# Substitutions in an antibody Fv against a VRR-NUC domain

The target is a bacterial VRR-NUC domain-containing protein, or possibly one domain of it, and the binder is an antibody Fv made of a VH and a VL chain. Every structure and effect described here is computed, and none has been confirmed by experiment.

Target sequence: MPGLERDATRWGRRTVTASRCPDDRISEKAFSQLVVDLAHLLGWSVYRTWLSVRSPAGFPDLVLAKPGRPLILAELKSERGRLSPAQEQWLAVLRQVPGIAVFVWRPSDWDAIVAVLQGVGDGAAP

Starting design: VH: DVQLVESGGGLVQPGGSLRLSCTVSGITFRINFFTWVRQAPGKGLEYIGYIYSGDGTNYADSVKGRFTISKDTSKNTVYLQMNSLRAEDTAVYYCARLSLRPRAFDLWGQGTLVTVSS VL: DIQMTQSPSTLSASVGDRVTITCQSSQNINDGNNFSWYQQKPGKAPKLLIYWASRLQSGVPSRFSGSGSGTEFTLTISSLQPDDFATYYCAGYDSGSGFTFGQGTKLEIK

The predicted pose of the binder on its target:
Amino acid sequence: MPGLERDATRWGRRTVTASRCPDDRISEKAFSQLVVDLAHLLGWSVYRTWLSVRSPAGFPDLVLAKPGRPLILAELKSERGRLSPAQEQWLAVLRQVPGIAVFVWRPSDWDAIVAVLQGVGDGAAP
Amino acid sequence: DVQLVESGGGLVQPGGSLRLSCTVSGITFRINFFTWVRQAPGKGLEYIGYIYSGDGTNYADSVKGRFTISKDTSKNTVYLQMNSLRAEDTAVYYCARLSLRPRAFDLWGQGTLVTVSS
Amino acid sequence: DIQMTQSPSTLSASVGDRVTITCQSSQNINDGNNFSWYQQKPGKAPKLLIYWASRLQSGVPSRFSGSGSGTEFTLTISSLQPDDFATYYCAGYDSGSGFTFGQGTKLEIK
């Protein structure tokens, strides 16, 4: 049954270079706002760490909280954006912390992001 | 030049099924949110549900378990699958874009009529 | 579920009149982004008029205004024009129950 892998997996394999199409790309800023707006729609509280002068270098861009759900820490990147060494270091530490979910999200992950925030795919990420 | 065009309306008997389509052009389909809203003759607007990934997950109580919203990104099309239709499902069915900022239905199709009658 | 109750259900008015339509929600709408107003003419799809409770959508004449917060919202037309005879709907959003429209206010020529 292809229901769990509907469009994202099979579509991506057929269009291997689809993520490189410049006309469909979204800026990191626009992507970040889209994720924040989705999270608010779905009842999450959102903290945007880059709005704080006290955030240490490389800490994930978003902290997302909702009662009954694991705390989410997400680094947001454009499709081609690279993680800085500071970001990689923070992610490595955070992924070892039990009870939280840690992600690096790109526009191509949209369907997975939606599933996580809706609760369909939450708890799958270790 | 943004358009939402509904199709698939018509006459169907009670207990029957019908699938409506909403074809979208002029905006990036995958990252936009779409909704179905219906209006019975002489009555007000009734929200049905929305979709942005996979199957729709937010439905009005009046249609839960009978209606399913889905999409096919390759065809820029949103679907409304309606099962176990009843006379009270007779309405014009609108497709609309749900904007997130502002949170509102800022783009609408012209609607397609569904008549449920024996 | 959030419920939206409009009043009046029908309003008769003349060109030039000031008209006020109210919408009351069954629960507090804490974020004005969760409230909007729509206009619908017979045989046509609805159009967004007011978003964020009080901001005009592009192309909407300045005679329209919205106000309110919490559980009570108003739509005002400061000087009614012939094009304004239509049915008006409010809509509210709640993350648990989704969107709900008010029952509508039909604005008729007197």

Numbering is sequential along each chain and follows no antibody scheme.

The starting design sits across two helical stretches of the target. On one, target L41 is surrounded by VH F33, Y50, L100 and R103 and by VL Y93, which also hydrogen-bonds to its backbone. Nearby, VH R101 forms a salt bridge with target D37. CDR-H2 reaches the other stretch: VH Y52 lies against target L38, L42, V114 and Q118 and hydrogen-bonds to Q118, VH S53 hydrogen-bonds to target D111, and VH T57 rests on target Q118.

Each step is built on and compared with the baseline, meaning the best design so far.

## 1. VH R101K

VH R101K, in CDR-H3, is predicted to impair binding. The arginine pairs with target D37, while the lysine variant cannot be placed reliably, so its contacts are unknown. Lysine keeps the charge but is shorter and lacks the forked guanidinium group, which may suit this carboxylate better. The starting design remains the baseline.

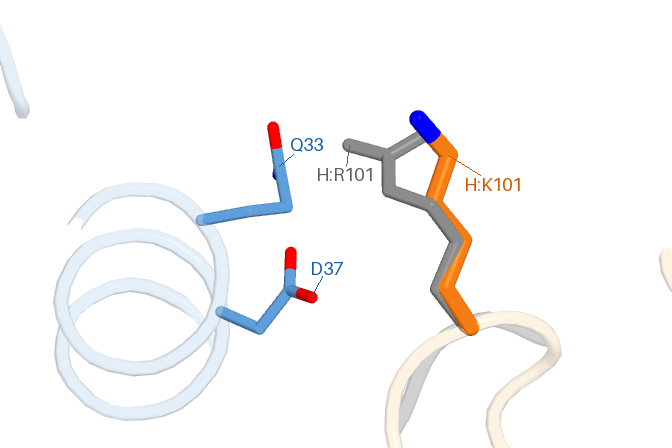
VH R101K near target Q33 and D37, with the variant laid onto the earlier pose; the old side chain is gray, the new one orange and the target residues blue. Each close-up shows one of several predicted models, with close polar atoms joined by dashes; some don't hold up in repeat predictions, and the text doesn't count them.

## 2. VH L100Y and R103Q

Together, the CDR-H3 substitutions VH L100Y and R103Q are predicted to destabilize the complex. In the baseline, VH L100 touches target D37 and L41, and VH R103 also leans on L41. The variant yields no trustworthy pose, and the effect of the bulkier ring cannot be separated from that of the lost charge. Neither substitution is kept.

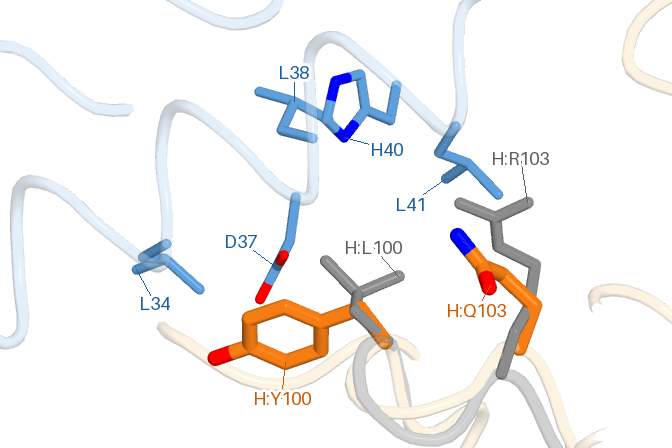
VH L100Y and R103Q laid onto the earlier pose, with target L34, D37, L38, H40 and L41.

## 3. VH I31F and Y52L

Combining VH I31F in CDR-H1 with VH Y52L in CDR-H2 is predicted to boost binding greatly. VH I31 only grazes target W110, whereas the phenylalanine lies against target D23, I26, L34 and W110. At VH position 52, leucine gives up target L38 and Q118, including the hydrogen bond, keeps L42 and V114, and adds L41.

The pose shifts as well. VH T28 now hydrogen-bonds to target D23, and VH R30 gains a salt bridge to target D24 and a backbone hydrogen bond to W110, while VH Y50 eases away from target L41. A larger side chain in one loop and a smaller one in the other may let the Fv settle better on the hydrophobic surface, though neither can be credited alone. The pair becomes the baseline.

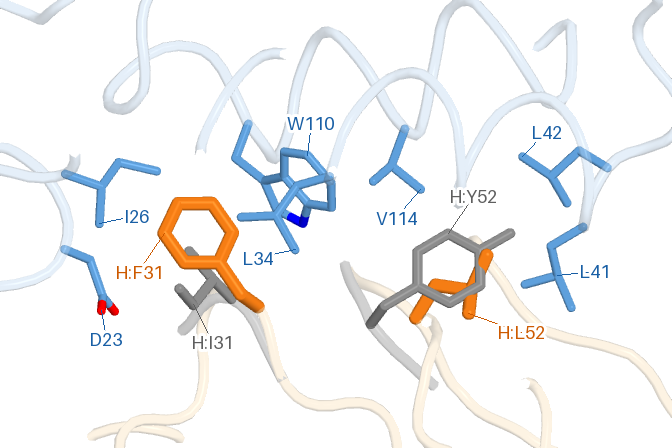
VH I31F and Y52L with target D23, I26, L34, L41, L42, W110 and V114.

## 4. VH Y50L

VH Y50L, in CDR-H2, is predicted to be roughly neutral. The tyrosine now only brushes target L41 and L42, and the leucine makes no persistent contact, while VL S95 picks up target L42. The ring apparently contributes little in this pose. The baseline keeps tyrosine.

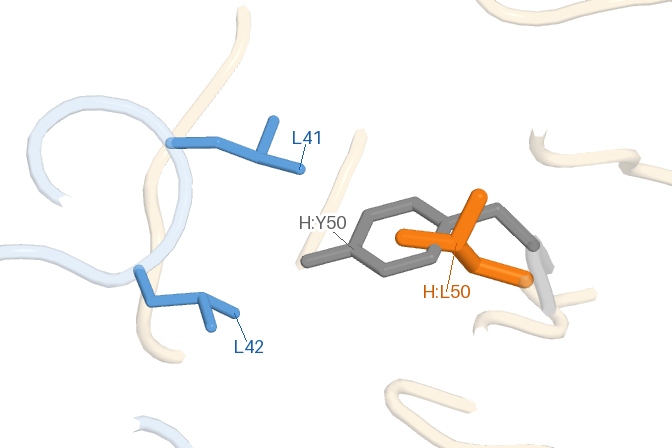
VH Y50L beside target L41 and L42.

## 5. VL Y93W

In CDR-L3, VL Y93W is predicted to diminish binding. Both residues rest on target L41 and hydrogen-bond to its backbone, so the contacts do not explain the difference. The larger indole may simply fit less comfortably. The substitution is dropped.

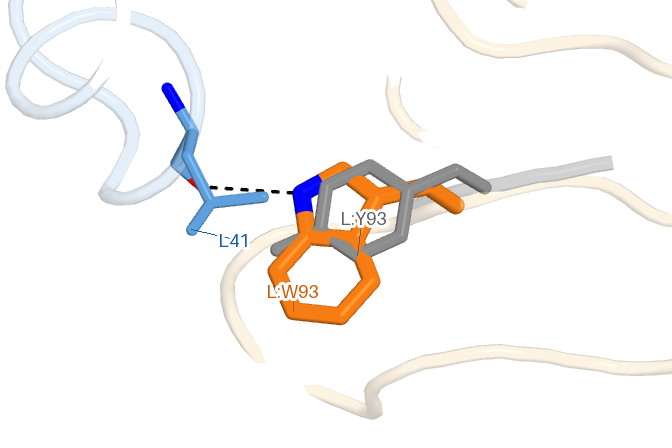
VL Y93W beside target L41.

## 6. VH R30H and F31I

The CDR-H1 pair VH R30H and F31I is predicted to be deleterious. VH R30 contacts target D23 and W110, forms a salt bridge with D24, and makes backbone-mediated hydrogen bonds with P107 and W110; histidine merely skims target D111. Restoring isoleucine at VH position 31 exchanges target D23, I26, L34 and W110 for C21.

The pose moves, VH T28 loses its hydrogen bond to target D23, and VH R103 gains one to the backbone of target D37. CDR-H1 seems to lose its seating, but the share of each substitution is unresolved. The baseline is unchanged.

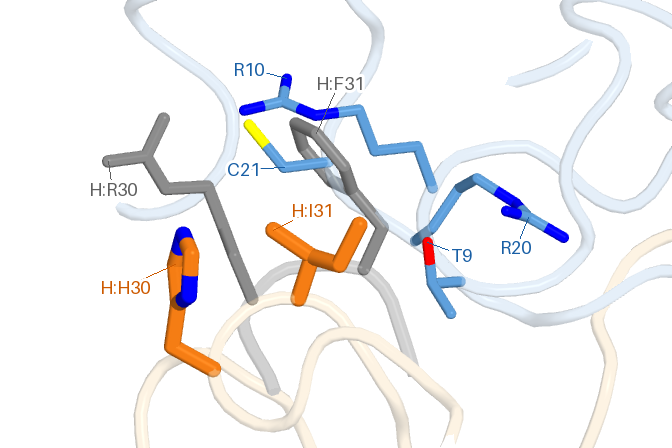
VH F31I and R30H with target T9, R10, R20 and C21, the old binder laid onto the new pose.

## 7. VH R103D

Reversing a CDR-H3 charge with VH R103D is predicted to impair binding. The arginine lies along target L41, which the short aspartate hardly reaches, although VL S95 gains contact with target L42. Lost packing is one plausible cause, and a negative charge in the neighborhood of target D37 is another. Arginine stays.

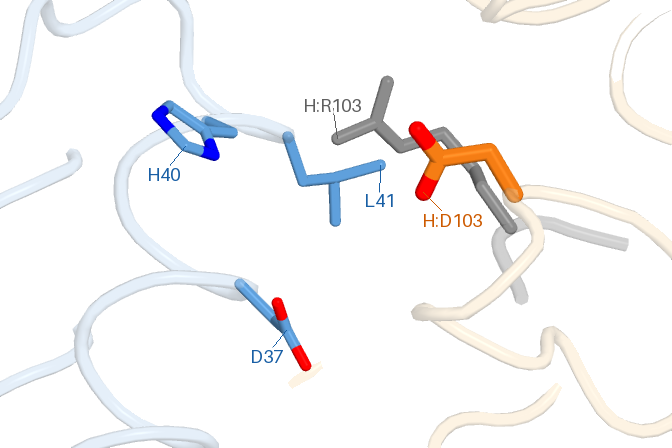
VH R103D with target D37, H40 and L41.

## 8. VH R30I

VH R30I is predicted to improve binding. The isoleucine has no lasting target contact here, so the arginine's interactions with target D23, D24, P107 and W110 all disappear, as does the hydrogen bond from VH T28 to target D23.

The gains are elsewhere. VH F31 reaches target P107, VH F33 moves from target L38 to L34, and the backbone of VH L52 hydrogen-bonds to target W110. Removing the long arginine may let its neighbors sit better, and an exposed salt bridge is often worth little because water competes for both charges. This variant becomes the baseline.

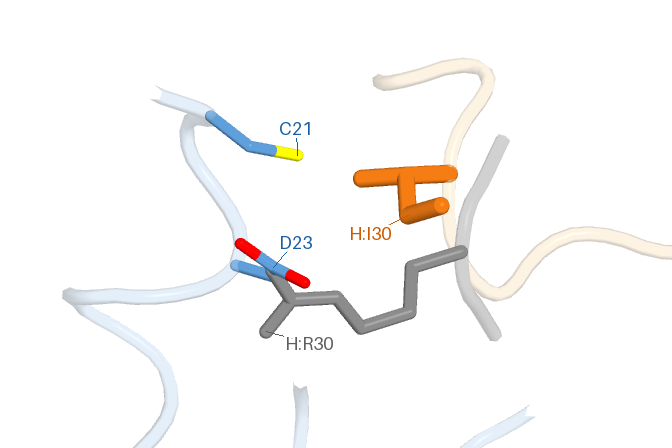
VH R30I with target C21 and D23, the old binder laid onto the new pose.

## 9. VH L100I

The isomeric swap VH L100I is predicted to destabilize the complex. Leucine touches target D37, L38 and L41; isoleucine keeps D37 and L41 but misses L38, and VH F31 loses target P107. Branching closer to the backbone probably matches this helix surface less well. Leucine is retained.

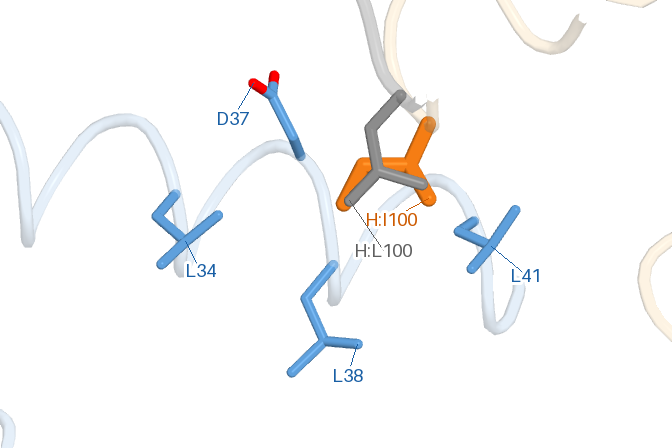
VH L100I with target L34, D37, L38 and L41, the old binder laid onto the new pose.

## 10. VH D55G and R101K

VH D55G in CDR-H2, made together with VH R101K, is predicted to diminish binding sharply. VH D55 has only a glancing contact with target Q118, which glycine loses. VH R101 lies against target Q33 and D37 and forms a salt bridge with the latter, whereas lysine touches D37 without the bridge.

In the shifted pose, VH F31 loses target I26 and P107, VH F33 trades target L34 for L38 and L41, and VH L52 meets target Q118. Step 1 suggests that lysine carries part of the cost, and glycine may add to it by loosening its loop. Both are discarded.

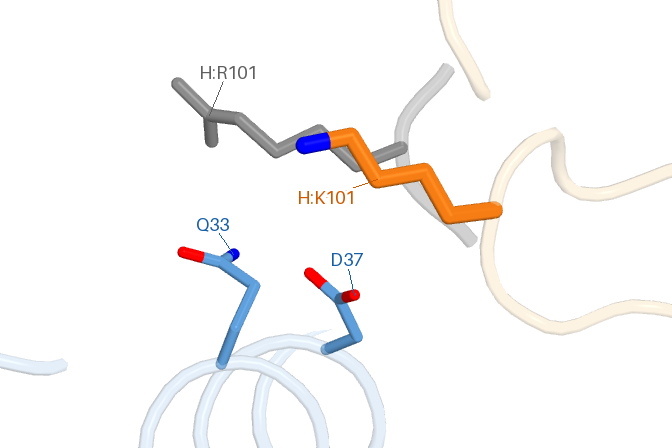
VH R101K with target Q33 and D37.

## 11. VH F33L and VL Y93H

Changing both chains, with VH F33L and VL Y93H, is predicted to be deleterious. VH F33 contacts target L34 and W110, while leucine meets target L41 instead. VL H93 stays on target L41 but lacks the tyrosine's hydrogen bond to the backbone.

The Fv repositions. VH I30 reaches target W110 and VH S53 hydrogen-bonds to target D111, but VH F31 leaves target P107. VH L52 gains target L38 while losing L41 and its backbone bond to W110. Either substitution could be responsible, and neither is carried forward.

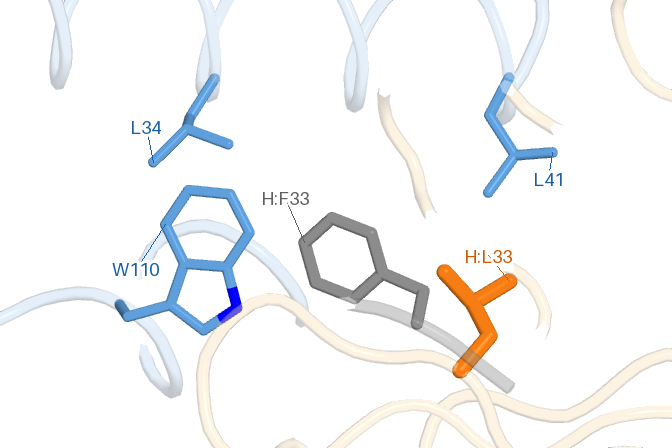
VH F33L with target L34, L41 and W110.

## 12. VH T57L and L100F

VH T57L plus VH L100F is predicted to destabilize the complex severely. The backbone hydrogen bond from VH T57 to target Q118 gives way to simple packing, and VH F100 keeps target D37 and L38 but not L41.

As the pose shifts, VH L98 meets target L41, VH F33 slides from target L34 to L38, and VH F31 loses target P107. VH L52 touches target Q118 and loses its backbone bond to W110. Added bulk in either loop may push the Fv out of register. The baseline stands.

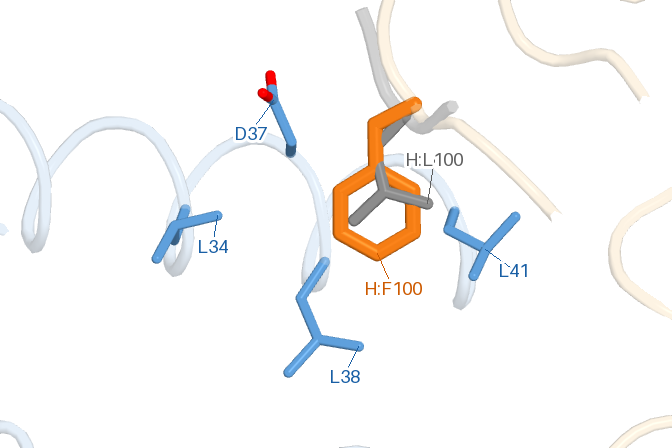
VH L100F with target L34, D37, L38 and L41.

## 13. VH P102R

VH P102R, in CDR-H3, is predicted to be beneficial. Neither proline nor arginine makes sustained contact with the target, but nearby VH L100 moves from target L41 to W110. The effect therefore looks indirect: replacing proline may free the loop backbone, and a positive charge may complement the acidic residues of the site from a distance. The contacts cannot settle which matters. The substitution joins the baseline.

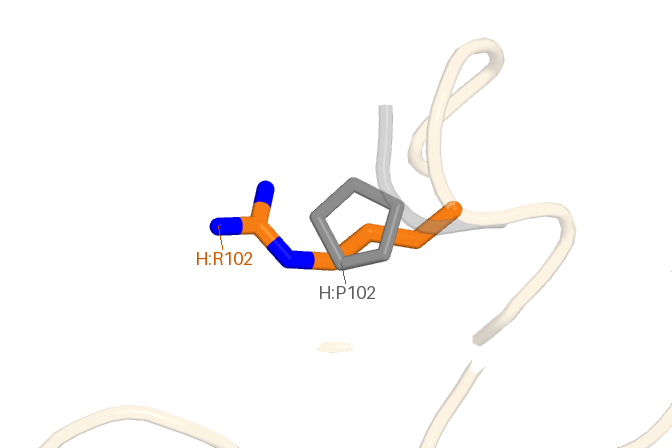
VH P102R, with no target residue close enough to be drawn.

## 14. VH F31H

VH F31H is predicted to leave binding about the same. Phenylalanine contacts target D23, I26, L34, P107 and W110, while histidine retains only I26, so the contacts do not account for the tie. A flat ring may be enough here, which would fit the poorer showing of the designs with isoleucine, although those differ at another position too. The baseline keeps phenylalanine.

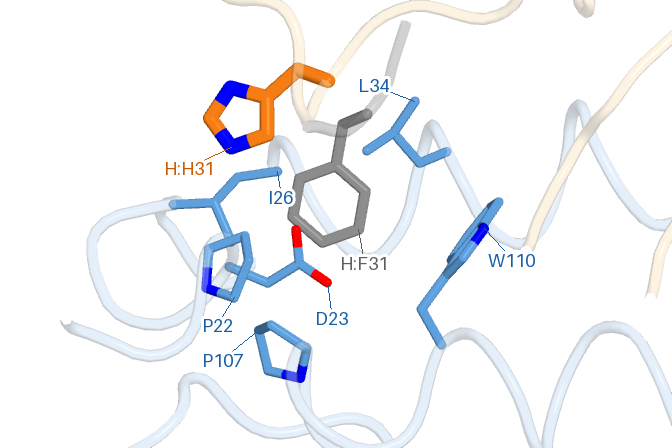
VH F31H with target P22, D23, I26, L34, P107 and W110.

## 15. VH S53H

In CDR-H2, VH S53H is predicted to impair binding. Serine sits against target D111 and V114; histidine leaves both for W110, and VH T28 gains target P22. A small side chain probably lets this loop lie closer to the helix. Serine remains.

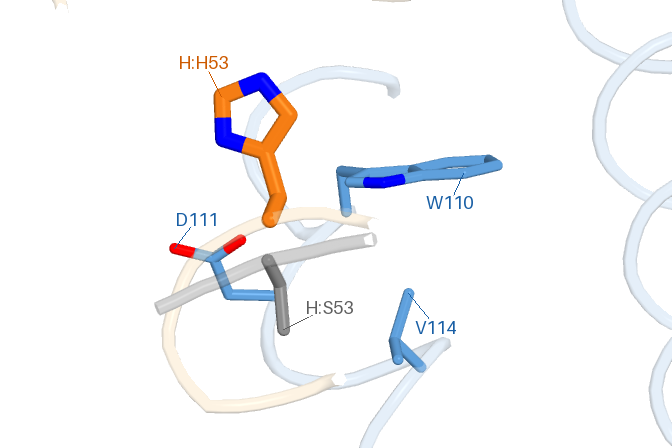
VH S53H with target W110, D111 and V114.

## 16. VH T57R

VH T57R is predicted to be strongly deleterious. Arginine touches and hydrogen-bonds to target Q118, replacing the bond that threonine makes through its backbone. Farther away, VH F31 loses target P107, VH F33 loses target L34, and VH L52 loses target L41. Accommodating a long side chain at this edge appears to cost packing across the hydrophobic center. The substitution is not kept.

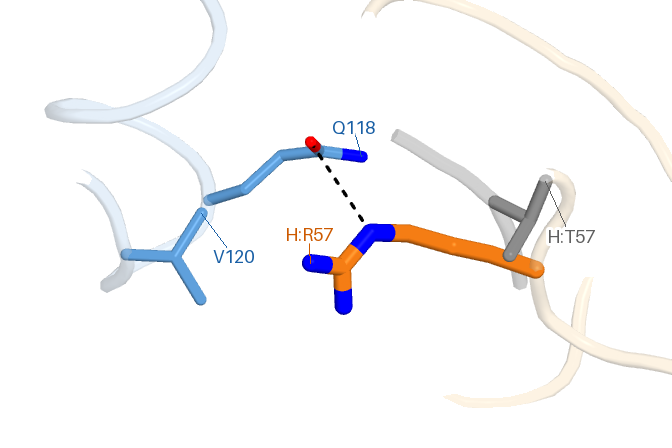
VH T57R with target Q118 and V120.

## 17. VH L100F

On its own, VH L100F is predicted to diminish binding greatly. The ring keeps the leucine's contacts with target D37, L38 and W110 and adds L34 and L41. However, VH F33 loses that same L34, VH L52 loses L41, and VH T57 loses its backbone bond to target Q118. Phenylalanine seems to win its extra contacts by displacing its neighbors. The baseline keeps leucine.

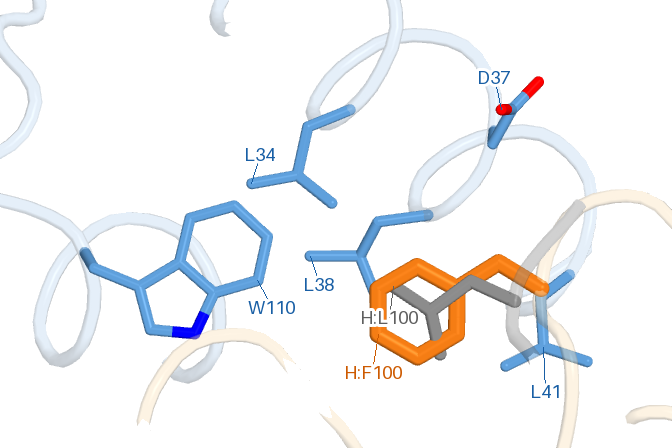
VH L100F with target L34, D37, L38, L41 and W110.

## The final design

The best design overall is the baseline from step 13, carrying VH R30I, I31F, Y52L and P102R with VL unchanged. It is predicted to bind far better than the starting design, and its interface is modelled with confidence.

Final design: VH: DVQLVESGGGLVQPGGSLRLSCTVSGITFIFNFFTWVRQAPGKGLEYIGYILSGDGTNYADSVKGRFTISKDTSKNTVYLQMNSLRAEDTAVYYCARLSLRRRAFDLWGQGTLVTVSS VL: DIQMTQSPSTLSASVGDRVTITCQSSQNINDGNNFSWYQQKPGKAPKLLIYWASRLQSGVPSRFSGSGSGTEFTLTISSLQPDDFATYYCAGYDSGSGFTFGQGTKLEIK

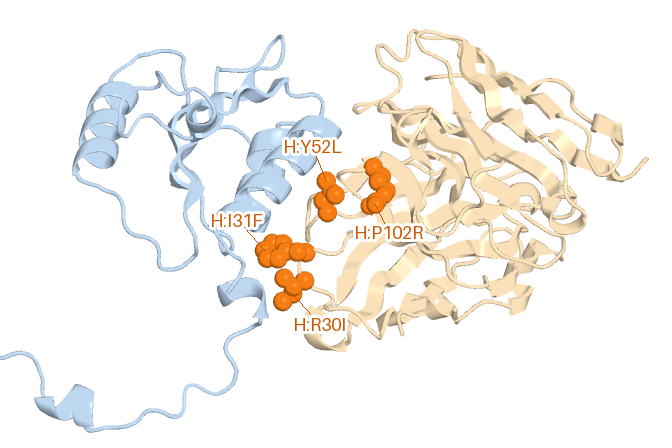
The whole final complex, with the target pale blue, the binder pale orange and the side chains that differ from the start shown as orange spheres.

## What this target wants from a binder

The predictions favor closely fitted hydrophobic side chains over the surface formed by target L34, L38, L41, L42, W110 and V114. VH F31 and F33 cover target L34 and W110, and VH L52 covers target L41, L42 and V114 while its backbone bonds to W110. The ring at VH 31 and leucine at VH 52 are supported as a pair, with histidine tolerated at 31. VH 100 favors leucine over both isoleucine and phenylalanine.

Around this center, the models prefer arginine at VH 101 facing target D37, and VH R103 and VL Y93 against target L41. They favor small polar residues where CDR-H2 meets the other helix, namely serine at VH 53 and threonine at VH 57. Positions with little direct contact also matter, with isoleucine preferred to arginine at VH 30 and arginine to proline at VH 102.

The predictions argue against bulk at VH 53, 57 and 100, tryptophan at VL 93, lysine at VH 101 and aspartate at VH 103. Extra contacts at one residue are a poor guide on this target, and the favored designs are those in which the three VH loops sit well together.